What changes a predicted antibody grip on Immunity protein 8

The surface in question is one long strand of the target and its surroundings. The strand runs from Ile3 to Tyr13 and mixes greasy residues (Ile3, Ala5, Ile6, Ile8) with polar and charged ones (Lys4, Asn7, Lys9, Gln10, Lys11, Asp12). Beside it lie Phe20, Glu24 and Phe26 on other strands, Asn33, Tyr34 and Tyr36 in a loop, and Glu72 and Lys76 on a helix. The target is Immunity protein 8 from Eubacteriales, and the binder is an antibody Fv, a heavy and a light variable domain.

Every structure and every binding effect described here is computed, not measured.

Target: MEIKAINIKQKDYIDEEDFFLSCEVFIGPQKENYVYEVYDFNVISIKRLYEGFPDNGIMLNKGWMITKYYDESEMKQKINAIIKNCISDTDKNTYLNISSYFRMQES

Starting binder, H: then L: VH: QVQLKESGPGLVAPSQSLSITCTVSGFSLTSNNIHWVRQPPGKGLEWLGMMWSEGTTDYNSALKSRLSISKDNSKSQVFLKMNSLQTDDTAMYYCASSSVSRSSAMDYWGQGTSVTVSS VL: DIVMTQSPSSLAMSVGQKVTMNCKSSQSPGDEDWLNISVAWYQQKPGQSPKLLIYFVPRRYSGVPDRFIGSGSGTDFTLTISSVEAEDLADYFCQQHHEGTFTFGGGTKVEIK

Predicted starting complex, target first:
């Protein structure tokens, strides 16, 4: 299983400590370009999250990566680590395990 | 029904500035990104820059010093300004949208507005 | 700055033939940030605005016929029309997104004999 592509769909960037991204990631088997599942995820800096946090609320969100700094290499490494930990006996079960971290798109 | 329409000056003298307005309907500028693309007569497409839905801008690095993109969410308008025009800036100018919810690529395009730079 | 080199610049085919066109990114093989370059493909019929065909290889945009097939790996990408039809007379452009920059290829003109 590998990352086939990552796309930024939404970008709200002030600086490396103050940003939000909405992204999608394409994940599928090595050497099979047409076989993949697509997952949505968000990336938010902790400063942005704190400043936008509701005063009287609890936030429960699936597929959010929270970071101090904008760093695409670290984000990709984290996604790769998640994929590795989700590997199962079948590709179907691997995709299902990944869906506990990111929001699987319906096709 | 999604629509984009460009409105520009048609003819501009060399060394002057270009201003084009993209007026959109059928979607919100707070949930969609807007791109600017030009096409010289008989030539290919050149991406100029974009307005991300949250207000960030990115520009073609070769043109960045001459470009400015802004928007007015309440008027559903996105604005392109290009300074120091030369005759090789003659082109069809398009605005195009990408949706944050359906497609990451430019799925809706305006009809374009023709700009001729000539004395 | 990334350059998309598109080939051929033009071709002519009879109805029912397979059409293949290629796009190559100038991004080096060692670039690994968001490195799985996502390539989109657009069709522009004479006198019309571009239309989206493939929004991330190999995913077709809604309503695009199955004869349009995007493929590729690394820095090399292909659009194939499995059985070309008369209405496929158009210019075709690849486009990539990398770090907030969008770059189009030079285009491939497809003519129908």
């Amino acid at each position: 299983m590998e990352i086939k592509a990552i796309n930024i769909k939404q970008k709200d960037y002030i600086d490396e400590e103050d940003f939000f991204l909405s992204c999608e990631v394409f994940i599928g088997p090595q050497k099979e370009n047409y076989v993949y599942e697509v997952y949505d995820f968000n990336v938010i800096s902790i400063k942005r999250l704190y400043e936008g946090f509701p005063d009287n609320g609890i936030m429960l969100n699936k597929g959010w990566m929270i970071t101090k700094y904008y760093d695409e290499s670290e984000m990709k490494q984290k996604i790769n680590a998640i994929i590795k930990n989700c590997i199962s006996d079948t590709d179907k079960n691997t995709y299902l395990n990944i869906s506990s971290y990111f929001r699987m798109q319906e096709s | 029904q999604v629509q984009l329409k460009e409105s520009g000056p048609g003819l501009v003298a060399p060394s002057q500035s270009l201003s084009i307005t993209c007026t959109v309907s059928g979607f919100s500028l707070t949930s969609n990104n807007i791109h600017w693309v030009r096409q010289p007569p008989g030539k290919g497409l050149e991406w100029l820059g974009m307005m991300w839905s949250e207000g960030t801008t990115d520009y073609n690095s070769a043109l960045k010093s001459r470009l400015s993109i802004s928007k007015d969410n309440s008027k559903s308008q996105v604005f392109l300004k290009m300074n120091s025009l030369q005759t090789d800036d003659t082109a069809m100018y398009y605005c195009a949208s990408s949706s944050v919810s359906r497609s990451s690529a430019m799925d809706y395009w305006g009809q374009g507005t023709s700009v001729t730079v000539s004395s | 700055d990334i350059v998309m080199t598109q080939s051929p610049s033009s071709l002519a085919m009879s109805v029912g033939q397979k059409v293949t066109m290629n796009c190559k990114s100038s991004q080096s093989p060692g670039d690994e940030d968001w490195l799985n370059i996502s390539v989109a493909w657009y069709q522009q019929k004479p006198g019309q605005s571009p239309k989206l065909l493939i929004y991330f290889v190999p995913r077709r945009y809604s309503g695009v016929p199955d004869r349009f097939i995007g493929s590729g790996s690394g820095t090399d990408f292909t659009l194939t029309i499995s059985s070309v039809e008369a209405e496929d007379l158009a210019d075709y452009f690849c486009q990539q997104h990398h770090e907030g920059t969008f770059t189009f290829g030079g285009g491939t003109k497809v003519e129908i004999k």

Binder residues carry the prefix H: or L:, and residues without a prefix belong to the target. Numbering is sequential along each chain, not an antibody scheme. Each variant is compared with the reference, the best design so far. The starting binder is the first reference, and its placement on the target is too uncertain for contacts to be read.

The first variant combines L:Ser38Leu in CDR-L1 with L:Glu99Ser in CDR-L3. What the old residues touched is unknown. With both changes, the binder is predicted to bind the target more tightly, and it becomes the reference. Now a placement emerges: L:Leu38 rests against Asn7, and L:Ser99 hydrogen-bonds to Glu72. Removing a negative charge near Glu72 may help, but the two changes are not separated.

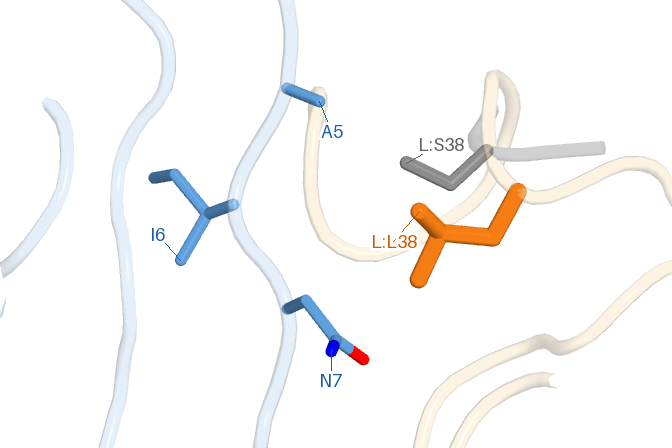
L:Ser38Leu near Ala5, Ile6 and Asn7, with the old side chain gray, the new one orange and the target's residues blue. The close-ups each come from a single predicted structure, whose polar contacts are dashed; the discussion ignores those that don't recur across predictions.

Next comes L:Ile37Trp, also in CDR-L1. In the reference, L:Ile37 lies against Lys4 and Ala5. It is this single change that is being evaluated, and the result is a far looser predicted binder than the reference, which stays. The variant has no reliable placement, so its contacts can't be read. The likely trouble is size: Trp is much bulkier than Ile.

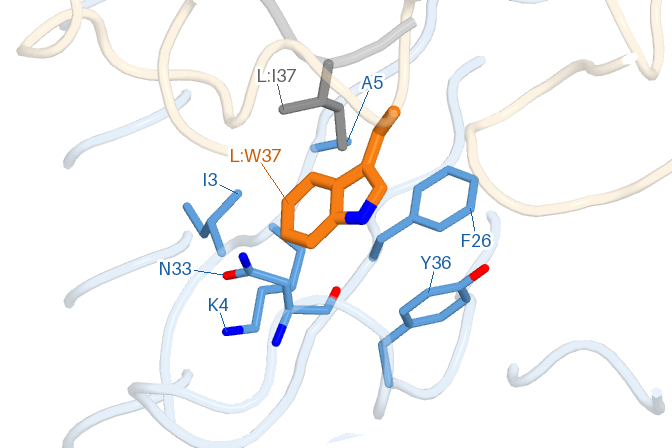
L:Ile37Trp laid onto the reference's pose, near Ile3, Lys4, Ala5, Phe26, Asn33 and Tyr36.

Another variant pairs H:Ser103Val in CDR-H3 with L:Asp33Leu in CDR-L1. H:Ser103 hydrogen-bonds to the backbone of Ile8 and touches Lys9, while L:Asp33 makes only slight contact with Lys76. Predicted direction of binding: steeply downward. The reference stays, and the variant's placement is lost. The Val side chain cannot hydrogen-bond as Ser does, which may contribute, though the share of each change is unknown.

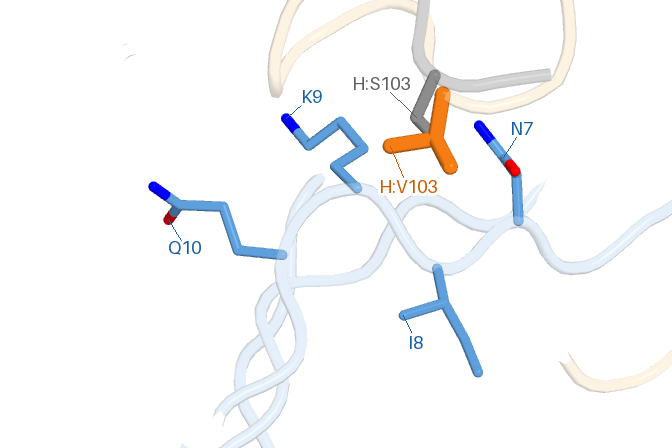
H:Ser103Val laid onto the reference's pose, near Asn7, Ile8, Lys9 and Gln10.

L:Leu38Pro and L:Ser99Asn return to the two positions changed first. L:Leu38 covers part of Asn7, and L:Ser99 hydrogen-bonds to Glu72. The pair is predicted to bind the target far more loosely, so neither change is kept. No trustworthy placement remains to show new contacts. Pro is smaller than Leu and stiffens the backbone, a plausible cause, but L:Ser99Asn could share the blame.

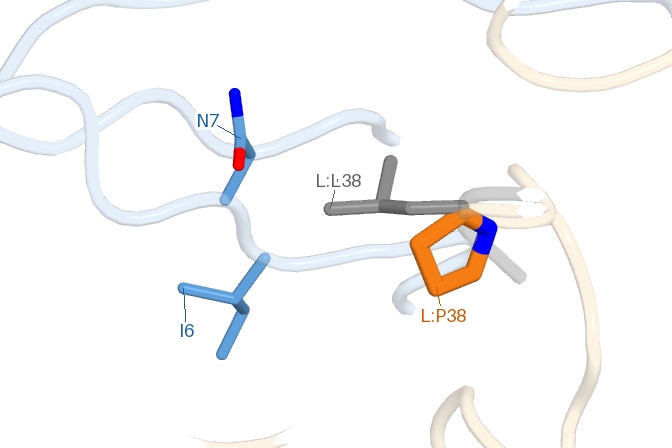
L:Leu38Pro laid onto the reference's pose, near Ile6 and Asn7.

H:Glu54Leu and H:Thr56Ser both fall in CDR-H2. H:Glu54 hydrogen-bonds to Gln10 but sits close to Asp12, which carries the same charge. H:Thr56 touches Lys11 and hydrogen-bonds to the backbone of Lys11 and Tyr13. The resulting binder is predicted to be tighter than the reference and replaces it. H:Leu54 now lies against Gln10, Lys11, Asp12 and Phe20, and H:Ser56 keeps the hydrogen bond to the backbone of Tyr13. Losing the like charge near Asp12 is a reasonable explanation, though the changes came together.

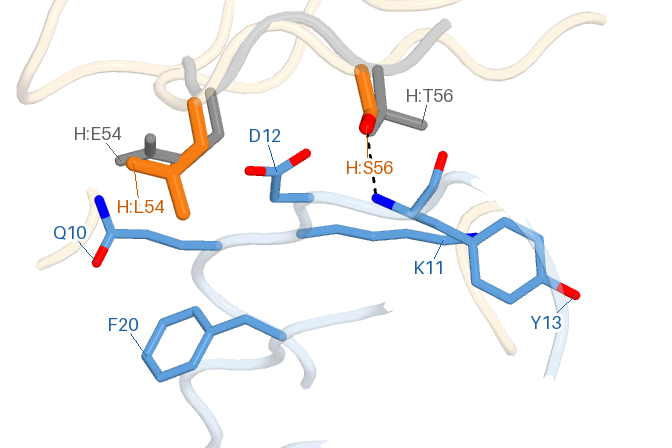
H:Glu54Leu and H:Thr56Ser near Gln10, Lys11, Asp12, Tyr13 and Phe20.

H:Trp52Glu in CDR-H2 is joined by L:Ile37Val in CDR-L1. H:Trp52 spreads over Ile8, Lys9, Gln10 and Lys11, whereas L:Ile37 makes only marginal contact with Ala5. Predicted direction of binding: sharply downward, and the reference stands. The placement is no longer dependable. Glu lacks the broad aromatic surface of Trp, which probably matters, but L:Ile37Val is not ruled out.

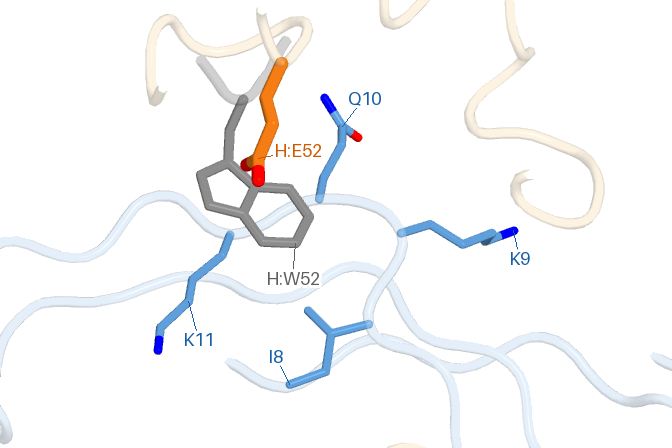
H:Trp52Glu near Ile8, Lys9, Gln10 and Lys11.

H:Ile34Val stands alone, in CDR-H1, where H:Ile34 has no steady contact with the target. This variant is predicted to bind the target about as tightly as the reference, which is kept. H:Val34 has no steady contact either, although the backbone hydrogen bond from L:Gly72 to Asn33 disappears. Val and Ile are both nonpolar and close in size, so a small effect is unsurprising.

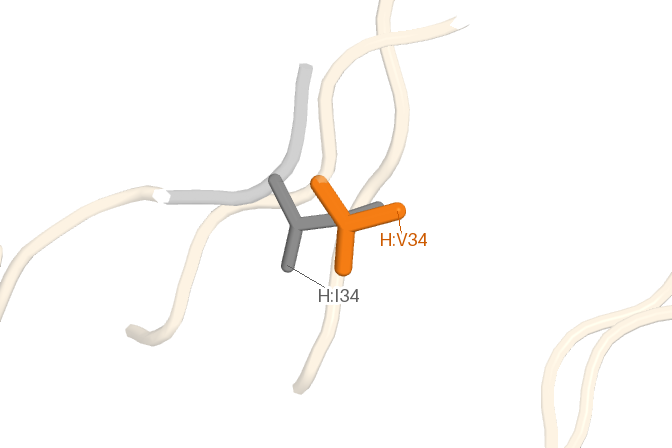
H:Ile34Val, with no target residue close enough to be drawn.

H:Thr30Arg in CDR-H1 comes with L:Ser99Asp in CDR-L3. H:Thr30 only grazes Gln10, and L:Ser99 hydrogen-bonds to Glu72. Together they give a binder predicted to be about as tight as the reference, which remains. H:Arg30 still only grazes Gln10, and L:Asp99 places a like charge near Glu72. Elsewhere, H:Ser56 gains contact with Lys11, L:Trp34 with Ala5 and L:Ile37 with Phe26, while the L:Gly72 hydrogen bond to Asn33 goes. The gains may offset the charge clash.

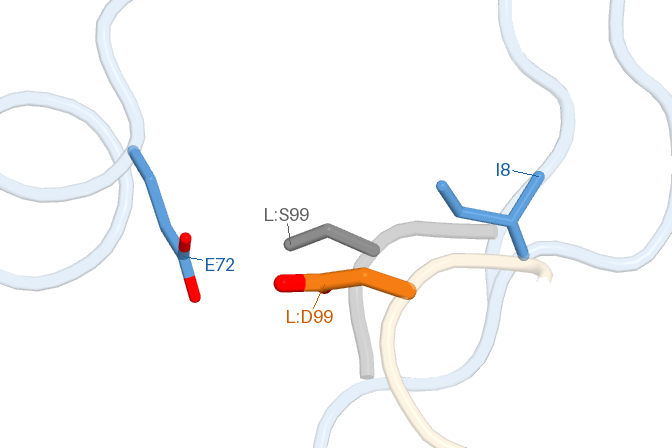
L:Ser99Asp near Ile8 and Glu72.

H:Trp52Val is tried with L:Asn36Ile in CDR-L1. H:Trp52 covers Ile8, Lys9, Gln10 and Lys11, and L:Asn36 brushes Ile6. Predicted direction of binding: downward, and the reference stays. The whole binder shifts. H:Val52 reaches only Gln10, L:Ile36 has no steady contact, H:Leu54 leaves Gln10 and Lys11, and H:Asn33 loses its hydrogen bond to the backbone of Lys9. New contacts to Tyr36, Val38 and Glu106 appear. The smaller Val probably covers too little of the strand, though L:Asn36Ile may add to the loss.

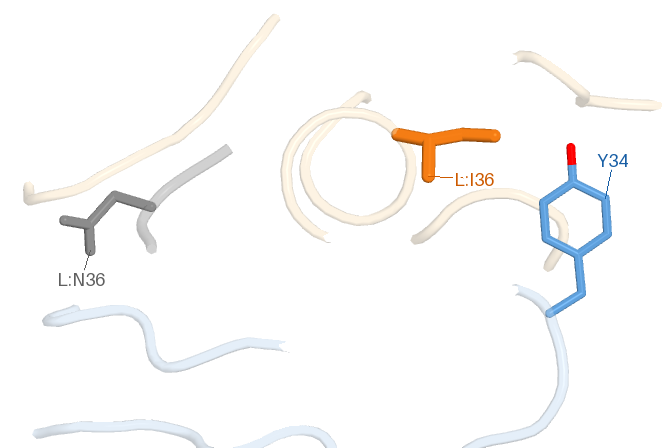
L:Asn36Ile, with the old binder laid onto the new pose, near Tyr34.

H:Leu54Phe is coupled with L:Leu38Asn. H:Leu54 lies against Gln10, Lys11, Asp12 and Phe20, and L:Leu38 against Ala5, Asn7 and Phe26. The pair is predicted to bind the target far more loosely and is dropped. H:Phe54 touches the same four residues, but L:Asn38 keeps only a faint contact with Ala5, and H:Trp52 loses Lys9. A polar side chain in a partly greasy spot is the likelier problem, but this variant cannot prove it.

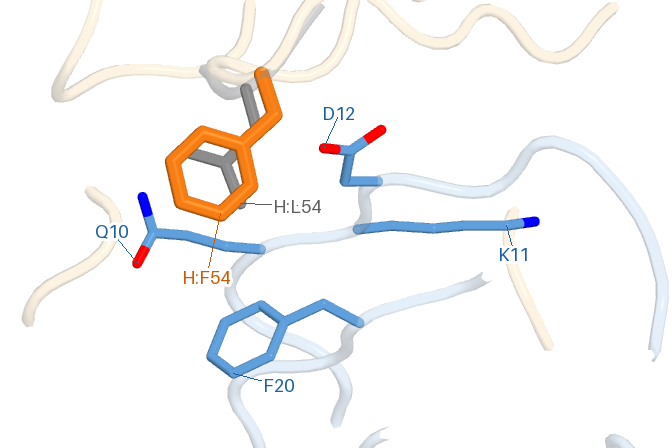
H:Leu54Phe near Gln10, Lys11, Asp12 and Phe20.

H:Leu54Asp is combined with L:Val57Tyr in CDR-L2. H:Leu54 has the same four neighbors as before, and L:Val57 rests on Tyr34. The outcome is a far looser predicted binder than the reference, which holds its place. No dependable placement is left. Asp would bring back a negative charge near Asp12, a plausible cost, while the part played by L:Val57Tyr stays open.

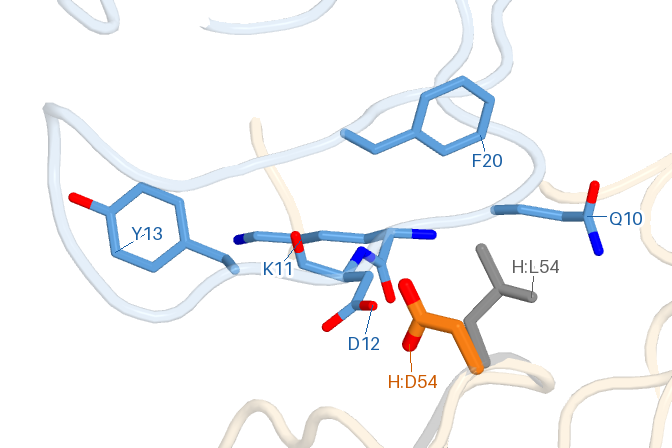
H:Leu54Asp laid onto the reference's pose, near Gln10, Lys11, Asp12, Tyr13 and Phe20.

H:Trp52Gln and L:Val57Phe form another pair. H:Trp52 lies across Ile8 to Lys11, and L:Val57 sits against Tyr34. Predicted direction of binding: strongly downward, so both residues revert. Contacts can't be read from the uncertain placement. Gln, like Glu and Val, lacks the aromatic surface of Trp, but L:Val57Phe may also contribute.

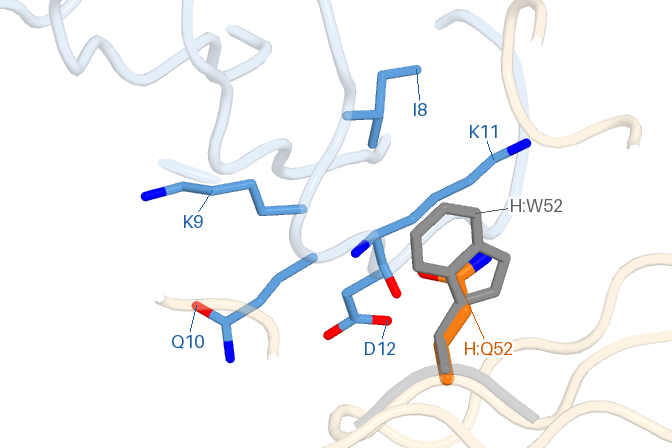
H:Trp52Gln laid onto the reference's pose, near Ile8, Lys9, Gln10, Lys11 and Asp12.

L:Leu38Trp is a single change. L:Leu38 touches Ala5, Asn7 and Phe26. The variant is predicted to bind the target just about as well as the reference, which is retained. L:Trp38 contacts Lys4 and Ala5 instead, and L:Trp34 gains a hydrogen bond to the backbone of Glu72, while the one from L:Gly72 to Asn33 is lost. Trp is also largely nonpolar, which may be why it can stand in for Leu.

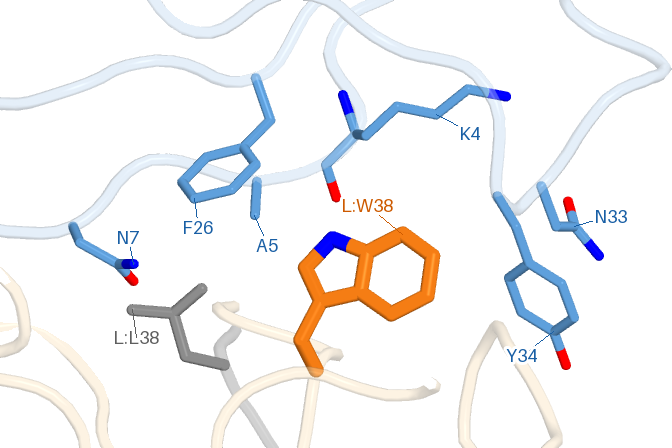
L:Leu38Trp near Lys4, Ala5, Asn7, Phe26, Asn33 and Tyr34.

H:Ser56Ala in CDR-H2 joins H:Ser104Arg in CDR-H3. H:Ser56 touches Asp12 and hydrogen-bonds to the backbone of Tyr13, and H:Ser104 hydrogen-bonds to Asn7. The result is predicted to be about as tight a binder as the reference, which stays. H:Ala56 now contacts Lys11, and H:Arg104 has no steady contact. Two hydrogen bonds vanish at little predicted cost, which the contacts do not explain.

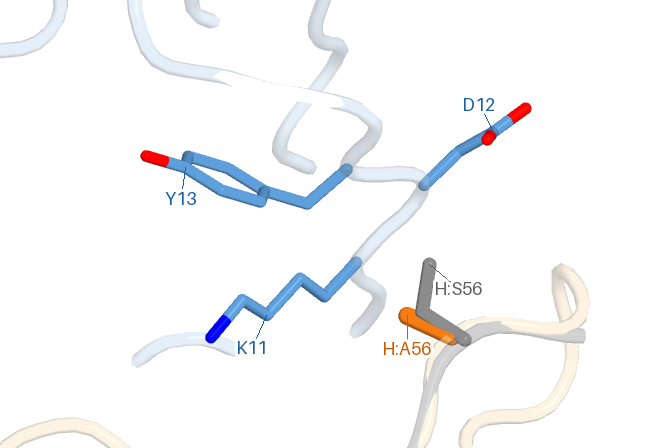
H:Ser56Ala near Lys11, Asp12 and Tyr13.

H:Thr30Pro revisits the CDR-H1 position whose Thr only skims Gln10. Predicted direction of binding: essentially none, and the reference is unchanged. H:Pro30 also merely skims Gln10. So slight a contact probably leaves little to lose.

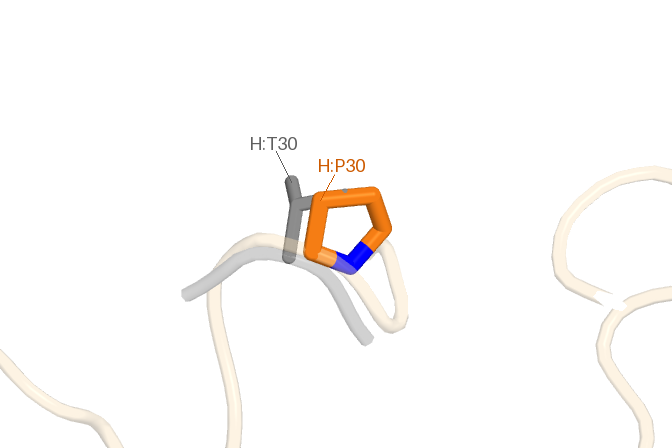
H:Thr30Pro, with no target residue close enough to be drawn.

L:Glu32Ile and L:Leu35Ile are both in CDR-L1. L:Glu32 lies at the fringe of Lys76, and L:Leu35 has faint contacts with Ala5, Ile6, Asn7 and Lys76. The pair is predicted to bind the target about as tightly as the reference, which stays. Neither new Ile holds a steady contact, though L:Ile37 gains one with Ala5. The old contacts were slight, so their loss may matter little.

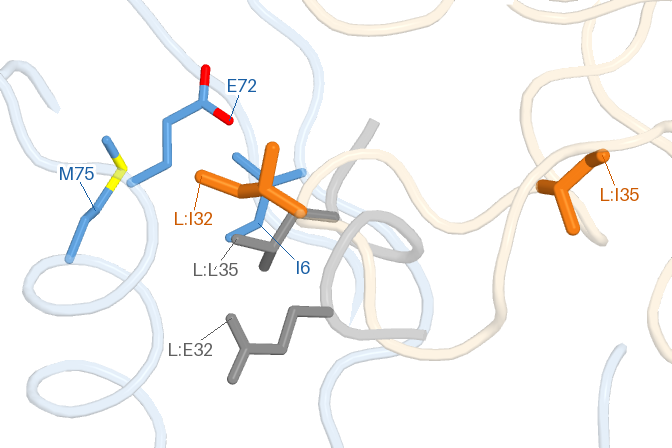
L:Leu35Ile and L:Glu32Ile, with the old binder laid onto the new pose, near Ile6, Glu72 and Met75.

H:Ala105Glu lies in CDR-H3, where H:Ala105 has no steady contact with the target. This lone change gives a binder predicted to be tighter than the reference, and it is carried forward. H:Glu105 makes no steady contact either. L:Ile37 gains Ala5, but hydrogen bonds from H:Ser104 to Asn7 and from L:Gly72 to Asn33 are lost. The contacts do not account for the gain.

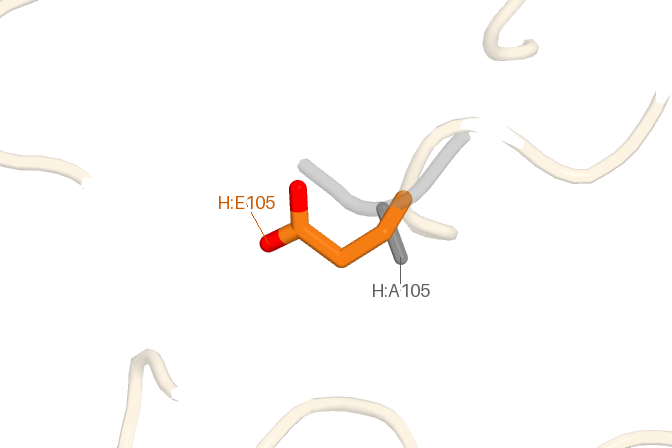
H:Ala105Glu, with no target residue close enough to be drawn.

L:Arg59Lys in CDR-L2 is paired with L:His97Asn in CDR-L3. L:Arg59 touches and hydrogen-bonds to Tyr36, and L:His97 hydrogen-bonds to Asn7. Predicted direction of binding: upward, and both changes are kept. L:Lys59 still touches Tyr36 without the hydrogen bond, and L:Asn97 still hydrogen-bonds to Asn7. The main interactions are preserved, but nothing in the contacts clearly explains an improvement.

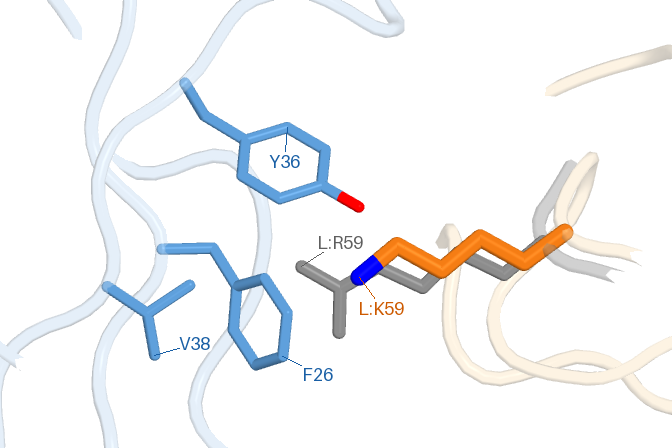
L:Arg59Lys near Phe26, Tyr36 and Val38.

That last variant is the best design overall, predicted to bind far more tightly than the starting binder. It carries L:Ser38Leu, L:Glu99Ser, H:Glu54Leu, H:Thr56Ser, H:Ala105Glu, L:Arg59Lys and L:His97Asn.

Final binder, H: then L: VH: QVQLKESGPGLVAPSQSLSITCTVSGFSLTSNNIHWVRQPPGKGLEWLGMMWSLGSTDYNSALKSRLSISKDNSKSQVFLKMNSLQTDDTAMYYCASSSVSRSSEMDYWGQGTSVTVSS VL: DIVMTQSPSSLAMSVGQKVTMNCKSSQSPGDEDWLNILVAWYQQKPGQSPKLLIYFVPKRYSGVPDRFIGSGSGTDFTLTISSVEAEDLADYFCQQNHSGTFTFGGGTKVEIK

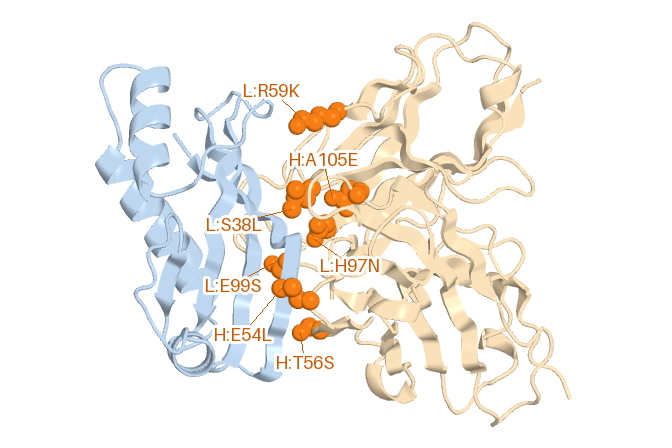
The whole final complex, target pale blue and binder pale orange, with the side chains that differ from the starting binder as orange spheres.

What does this target want from a binder? Along Ile8 to Lys11, the predictions favor a broad aromatic residue at H:52. Glu, Val and Gln there all accompany weaker predicted binding, though always with a second change. Beside it, H:54 favors Leu, next to Asp12 and Phe20. Acidic residues look unwise there, and Phe remains unresolved because it was tried only alongside L:Leu38Asn. H:Asp58, never varied, forms a salt bridge with Lys11 in the final model.

Around Ala5 and Asn7, L:38 favors a large nonpolar side chain: Leu and Trp come out about equal, while Pro and Asn appear only in losing pairs. L:37 favors Ile, and Trp is the clearest thing to avoid, since it was tested alone. Near Tyr34, keeping Val at L:57 is the cautious choice, as both aromatic replacements appear in losing pairs.

Polar contacts fill in the rest. L:97 favors a side chain that can hydrogen-bond to Asn7, and L:59 one that can lie along Tyr36. Ser at H:103 is worth keeping, although Val was tested only in a pair. At L:99, Ser suits Glu72, yet Asp is tolerated in its pair, so like charge there is not a firm prohibition. H:30 and H:34 seem forgiving, as does H:56, where Ala does no predicted harm in its pair. Finally, H:105 favors Glu over Ala for reasons the contacts leave open, a reminder that a contact list does not capture everything the predictions respond to.